# Side-chain changes in a minibinder against a Nocardioides oxidase family protein

A phenylalanine on a strand, surrounded by leucines and valines, marked the hydrophobic centre of the site on the target, a pyridoxamine 5'-phosphate oxidase family protein from Nocardioides islandensis. The binder had 72 residues. All structures and binding effects described here were computed, and none was measured.

Target sequence: MVTSTAPDGALHARPMTPQQVTDDLEAWFFISRSSEHAADLVARPRVNLSFQGSGDWLSVAGKAAIVDDRRLAEEMWNPVVDAWFPDGPGDPDVVLLRVAAESAEYWKAPGGRVASVLSFVKAKLNGRPLEGESGAVDVA

Starting binder sequence: RQLLLILLRKFFAEQQRSIYENYKQDYLNYKRNAGGSPASRARIKKMKRDAEIYLRMYLRARAKYRAAIRAA

A model of the two together, with the target as the first chain:
């Protein structure tokens, strides 16, 4: 889910499928250039990426940028994208969204069961070097 | 920074797996119920190829996740 801010300040989350994650802590997506969501991201680039796994969750704070790169769009193209953009990678409405992660929060349910929020293990993560670079995740 | 990368790669790989499993399940369901027309056979072949593309994408994403763990 990608959360953006509308002009009235309302937060809107939409399902978006990340197409790539890079070593530089970037997540890449396809987006419609003409969409209201793309306009919101250009105007207010601070976003949240939320991920749900099996008994764990990741919330990422980041900054979005629209990238109009036809060659890269062709390289990243796959069957999921065909379903959303049936005109193919040559569709002028298709652009890329790059989200650079700045910080994150992580939760894990103890014991692998669906647990109450009170039993969740949480870690705060920063895309910048952590203070006291111990390499340990603080699990509360 | 390294832990955030590991987590991003983990959730990305898990998402790729989920997409693959959905394509695989859709393929198996359609194949089981198809009437055998030329159009339905062509659709079955496309669905199989799409599932195979996503299997390879998942395996690549999983390999990158495992490499990030080893580098930690």
């Amino acid at each position: 889910m990608v959360t953006s801010t509308a002009p009235d300040g309302a937060l809107h989350a939409r399902p978006m499928t990340p197409q790539q994650v890079t070593d530089d802590l970037e997540a890449w997506f396809f987006i419609s250039r003409s969409s209201e969501h793309a306009a919101d991201l250009v105007a207010r680039p601070r976003v949240n990426l939320s991920f749900q796994g099996s008994g764990d969750w990741l919330s990422v704070a980041g900054k979005a940028a629209i990238v109009d790169d036809r060659r890269l769009a062709e390289e990243m193209w796959n069957p999921v994208v065909d379903a959303w953009f049936p005109d193919g990678p040559g569709d002028p409405d298709v652009v890329l969204l790059r989200v650079a992660a700045e910080s994150a929060e992580y939760w894990k349910a103890p014991g692998g069961r669906v647990a109450s929020v009170l039993s969740f293990v949480k870690a705060k993560l920063n895309g910048r070097p952590l203070e006291g670079e111990s390499g340990a995740v603080d699990v509360a | 920074r390294q832990l955030l990368l590991i987590l991003l790669r983990k959730f990305f790989a898990e998402q790729q797996r989920s997409i693959y499993e959905n394509y695989k399940q859709d393929y198996l369901n359609y194949k089981r119920n198809a009437g055998g027309s030329p159009a339905s056979r062509a659709r079955i072949k496309k669905m199989k190829r799409d599932a195979e593309i996503y299997l390879r994408m998942y395996l690549r994403a999983r390999a990158k996740y495992r490499a990030a763990i080893r580098a930690a």

The binder's first helix lay across the target's strands, with L8 and F11 against that phenylalanine, target F51. Binder R9 and K10 formed salt bridges with target D23 and D56, respectively. The second helix met a separate patch, target N78, P79 and V80. Each variant was compared with the baseline, the best design up to that point.

## 1. F12H

F12H had little predicted consequence for complex formation. In the first helix, binder F12 had rested on target P18, Q19, Q20 and V21. Histidine gave up Q19 but added a hydrogen bond to the backbone of P18, while binder R1 left target L25. A smaller, more polar ring apparently served about as well. The baseline kept phenylalanine.

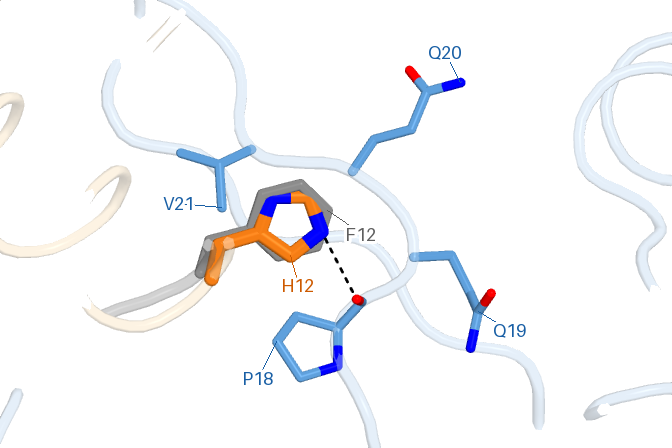
F12H beside target P18, Q19, Q20 and V21, with the old side chain gray, the new one orange and target residues blue. Dashes in these pictures mark polar contacts in a single prediction; a bond that most other predictions lack is treated as absent in the text.

## 2. F12I

Against the baseline, F12I was predicted to lose on binding. Isoleucine reached the same target residues as histidine, P18, Q20 and V21, but offered neither a flat ring nor a hydrogen bond, which may explain the difference. Binder L8 also shifted from target L25 to V21. The change was dropped.

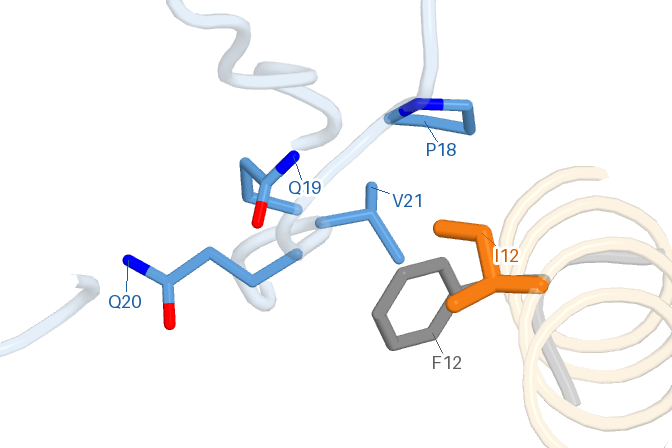
F12I with target P18, Q19, Q20 and V21.

## 3. L8N

L8N rendered the modelled binder far less sticky toward the target. Binder L8 had sat against target L25 and F51, and with asparagine the complex could no longer be placed reliably. A polar amide would probably pay to shed its water on this hydrophobic surface and find little compensation. Leucine stayed.

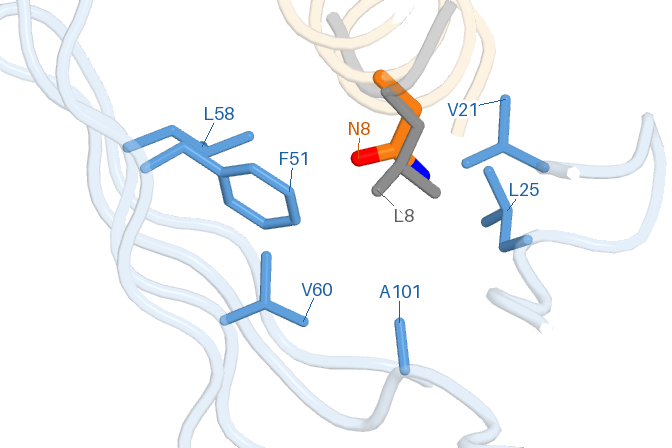
L8N near target V21, L25, F51 and L58.

## 4. L8W

With L8W, predicted target binding was diminished. Tryptophan retained target L25 and F51 and spread onto V21, E26, A27, L49, V60 and A101, while binder R9 lost its packing against target V21. The bulky ring may have crowded a space better suited to leucine, despite touching more of the target. It was not kept.

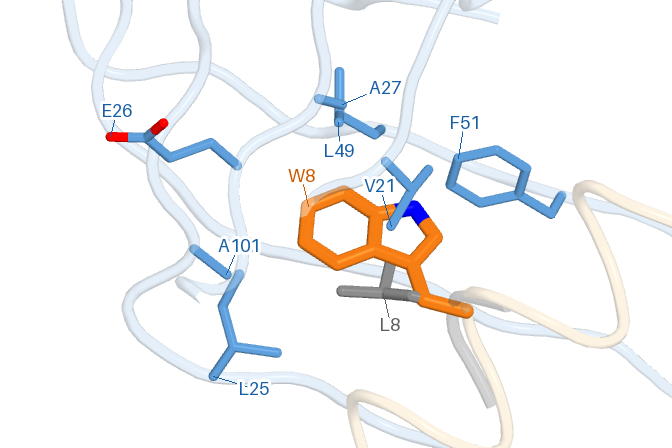
L8W among target V21, L25, A27, L49 and F51.

## 5. D50Y

The model estimated that D50Y left binding about the same. In the second helix, tyrosine leaned on target P79 as aspartate had. Binder Y23 lost target V80, and binder Y54 lost its hydrogen bond and packing with target N78. Either those contacts mattered little or the new ring offset them. The baseline retained aspartate.

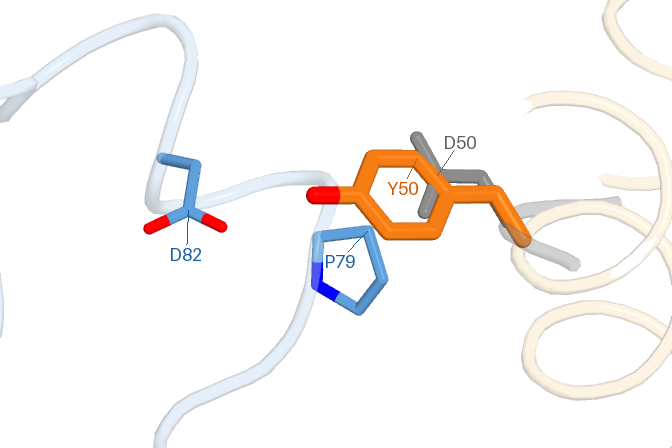
D50Y beside target P79 and D82.

## 6. F12V

The computed consequence of F12V was a loss in complex formation. Of the target stretch from P18 to V21 covered by phenylalanine, valine touched only P18. Binder L8 exchanged target L25 for V21 and L58. Like isoleucine, valine branches close to the backbone and lacks a ring, so it probably covered this surface poorly. It was discarded.

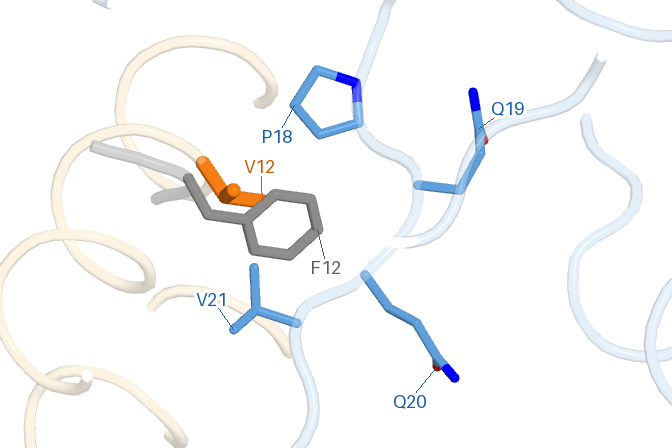
F12V with target P18, Q19, Q20 and V21.

## 7. Y54N

Y54N was predicted to beat the baseline on binding. Binder Y54, in the second helix, had hydrogen-bonded to target N78 and lain against N78, P79 and V80. Asparagine only grazed P79 and V80, while binder I19 gained contact with V80. Removing the ring may have let the first helix settle closer, although the contacts did not establish this. The variant became the baseline.

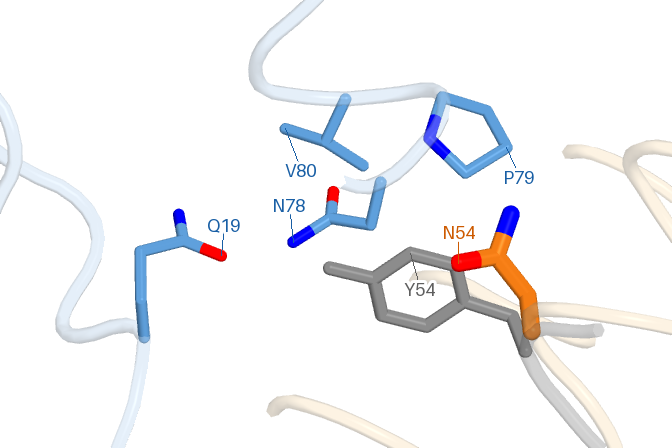
Y54N near target Q19, N78, P79 and V80.

## 8. M57F

M57F made the binder less sticky toward the target in the model. In the second helix, methionine had touched target N78. Phenylalanine kept that contact and added target M76, while binder N54 settled against target P79. The added contacts did not explain the loss, but a rigid ring may have fitted less easily than an aliphatic chain. Methionine remained.

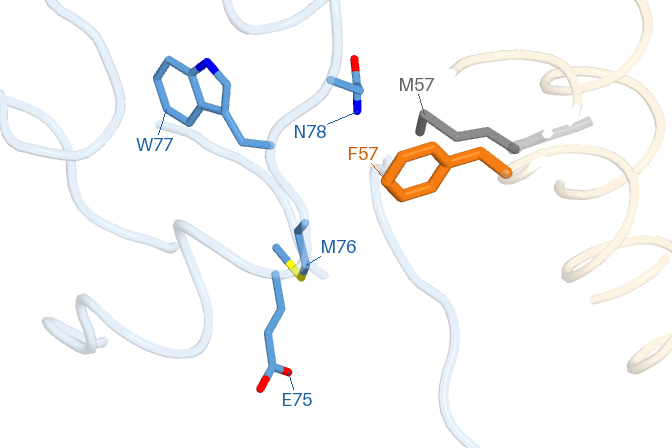
M57F beside target E75, M76, W77 and N78.

## 9. L8Y

For L8Y, computed target binding was diminished. Tyrosine extended beyond leucine's partners, target L25 and F51, to V60 and A101, and binder L4 gained target L58. Together with the asparagine and tryptophan variants, this suggested that position 8 needed both a nonpolar side chain and moderate size. The baseline kept leucine.

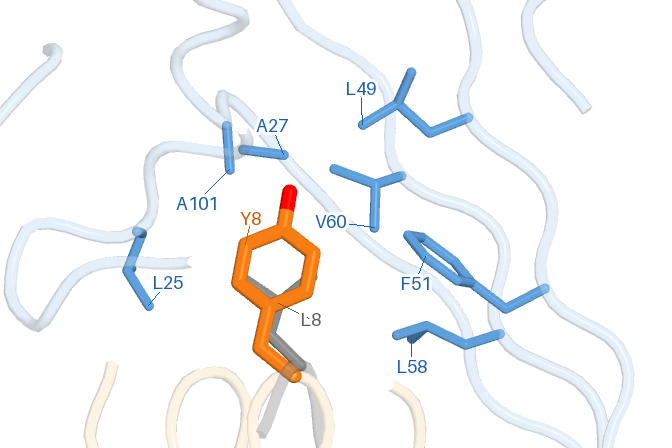
L8Y among target L25, F51, V60 and A101.

## 10. M57L

By the model's estimate, M57L did not appreciably change binding. Leucine lay against target N78 just as methionine had. Unlike phenylalanine, an aliphatic side chain of similar size seemed to be accommodated at this edge of the site. The change was not carried forward.

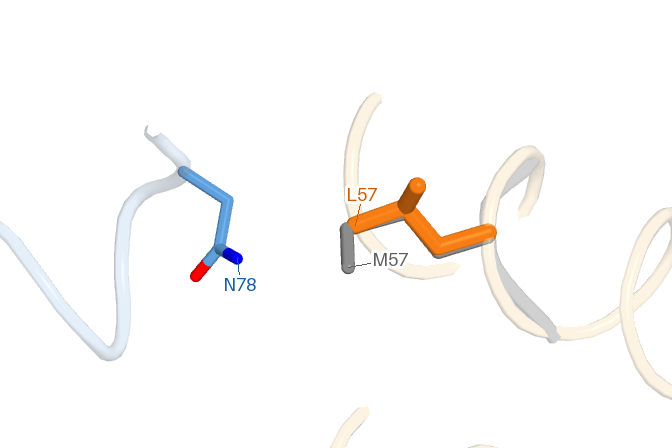
M57L next to target N78.

## 11. L5K

L5K made little difference to predicted complex formation. Lysine preserved the first-helix leucine's contacts with target D23 and L25, and binder R9 gained target T22. Lysine's hydrocarbon stem could plausibly stand in for leucine, but no salt bridge from it to D23 appeared. The baseline was unchanged.

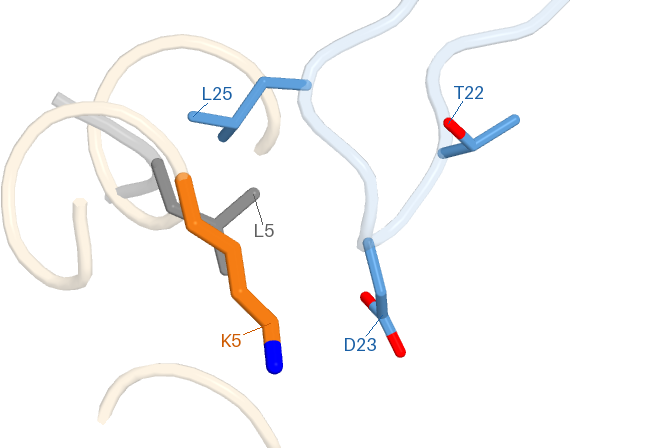
L5K with target T22, D23 and L25.

## 12. L4V

Against the baseline, L4V was computed as a near tie on binding. Near the start of the first helix, valine maintained leucine's contacts with target L25 and A104 and also met L125. This hydrophobic position apparently tolerated a shorter side chain without benefiting from it. Leucine was retained.

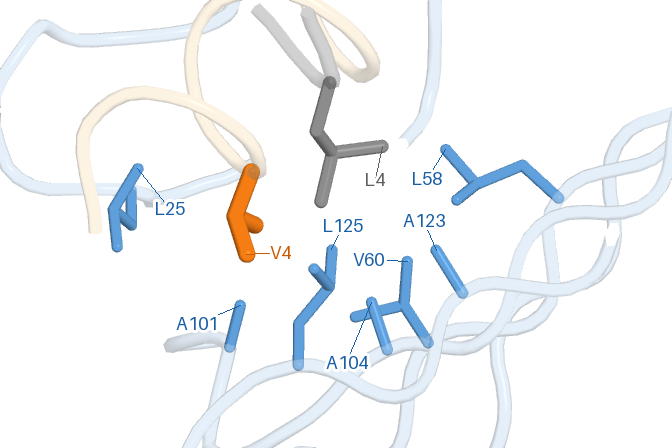
L4V among target L25, L58, A104 and L125.

## 13. Y65L

Y65L left the modelled binder about as sticky toward the target as before. Neither tyrosine nor leucine made a lasting target contact from this position late in the second helix, consistent with the neutral result. The change was set aside.

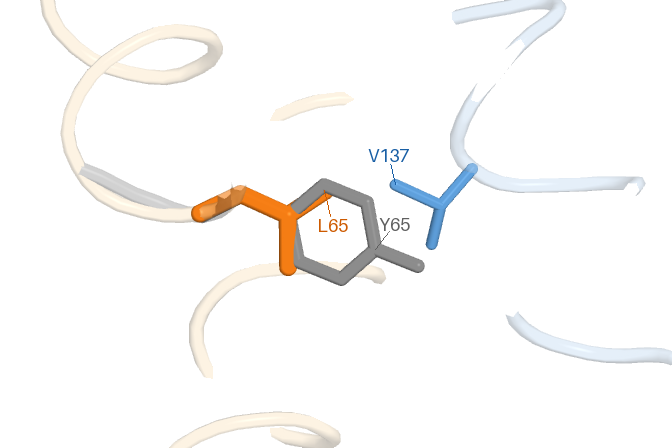
Y65L and target V137, with the old binder overlaid on the new pose.

## 14. L7I

With L7I, predicted target binding was preserved. In the first helix, isoleucine held leucine's contacts with target L58 and Y106 and added L125, while binder R1 and L8 both lost target L25. The two isomers seemed to suit this hydrophobic surface similarly, perhaps because gains and losses balanced. The baseline kept leucine.

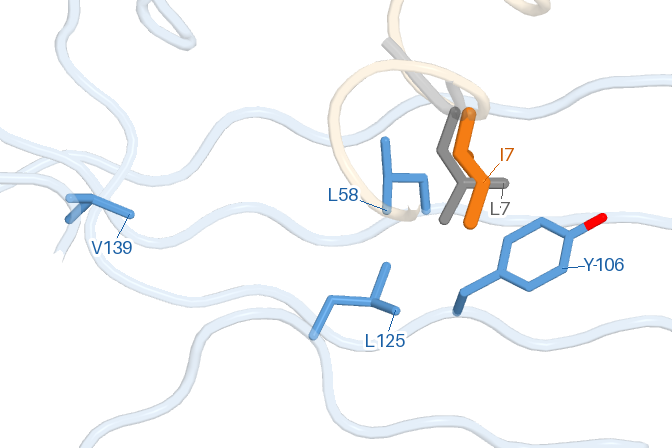
L7I with target L58, Y106, L125 and V139.

## 15. Q2H

The model estimated that Q2H boosted binding. Neither glutamine nor histidine touched the target consistently from the binder's N-terminal loop, and binder R1 lost a salt bridge with target D24. The contacts offered no explanation for the gain. This variant, carrying Y54N as well, became the baseline.

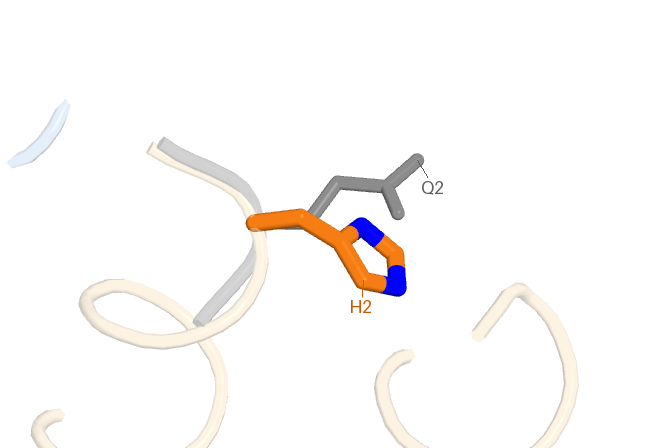
Q2H, with no target residue close enough to be drawn.

## 16. N29D

N29D had no clear computed consequence for complex formation. This first-helix position lacked stable target contacts with either side chain, so the added negative charge probably lay too far away to matter. Asparagine stayed.

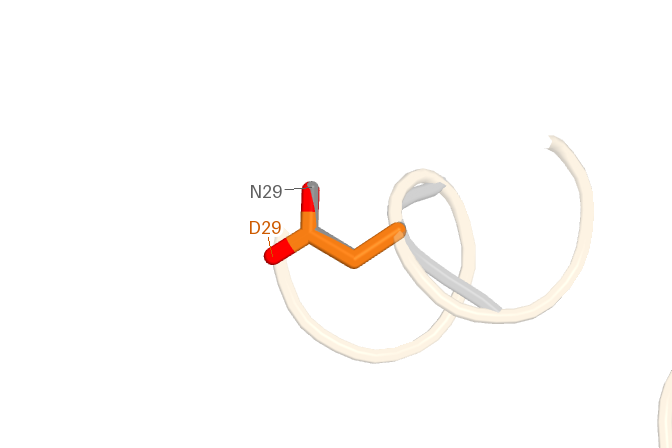
N29D, with the old binder overlaid on the new pose and no target residue near enough to show.

## 17. R1V

R1V was predicted to win against the baseline on binding. The binder's terminal arginine had only brushed target L25, L125 and N126, and valine made no persistent contact. However, binder H2 now rested on target L25, and binder L8 gained target V21. Removing a long, charged side chain may have allowed its neighbours to seat better on the hydrophobic surface. The change was kept.

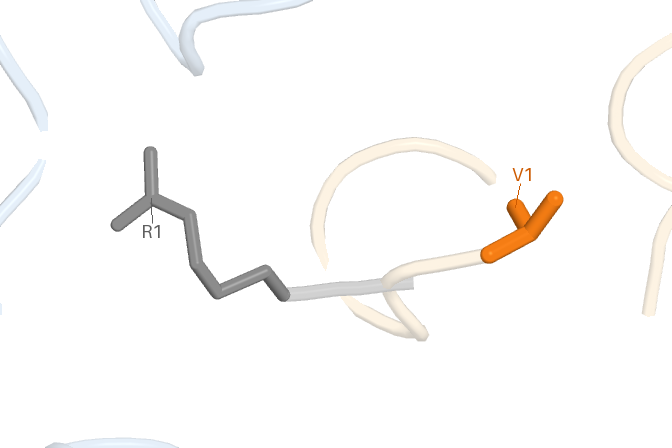
R1V, with the old binder overlaid on the new pose and no target residue within drawing range.

## The best design and the target's preferences

The best design combined Y54N, Q2H and R1V. Its predicted binding was far better than that of the starting design, and its interface was modelled with confidence.

Final binder sequence: VHLLLILLRKFFAEQQRSIYENYKQDYLNYKRNAGGSPASRARIKKMKRDAEINLRMYLRARAKYRAAIRAA

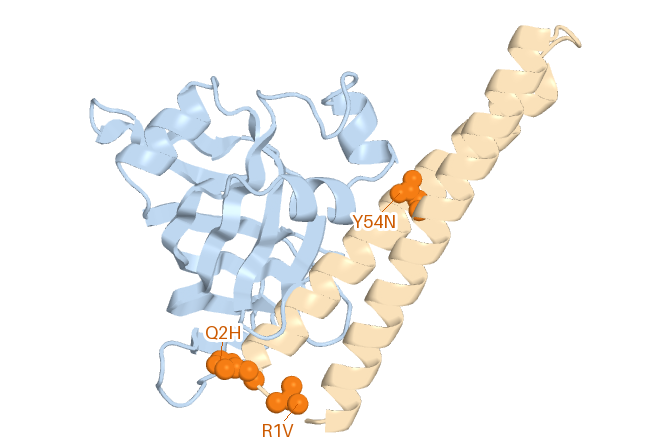
The final complex, with the target pale blue, the binder pale orange and side chains that differ from the start as orange spheres.

The predictions favored a hydrophobic first helix laid across the target's strands. Binder position 8, against target V21, L25 and F51, did best with leucine, and position 12, over target P18 to V21, with phenylalanine or histidine. Positions 4 and 7 accepted the aliphatic alternatives tried, and position 5 also accepted lysine. Binder F11, spanning target F51, L58 and Y106, and the salt bridges from binder R9 and K10 to target D23 and D56 were present in both the starting and final designs, but those residues were never varied.

At the target's N78 to V80 patch, the predictions favored asparagine over tyrosine at binder position 54, and methionine or leucine at 57. At the binder's N-terminus they favored valine followed by histidine, which finally touched target L25 and L125. They argued against a small polar or bulky aromatic residue at position 8, isoleucine or valine at 12, and phenylalanine at 57. Reaching more target residues did not by itself improve predicted binding.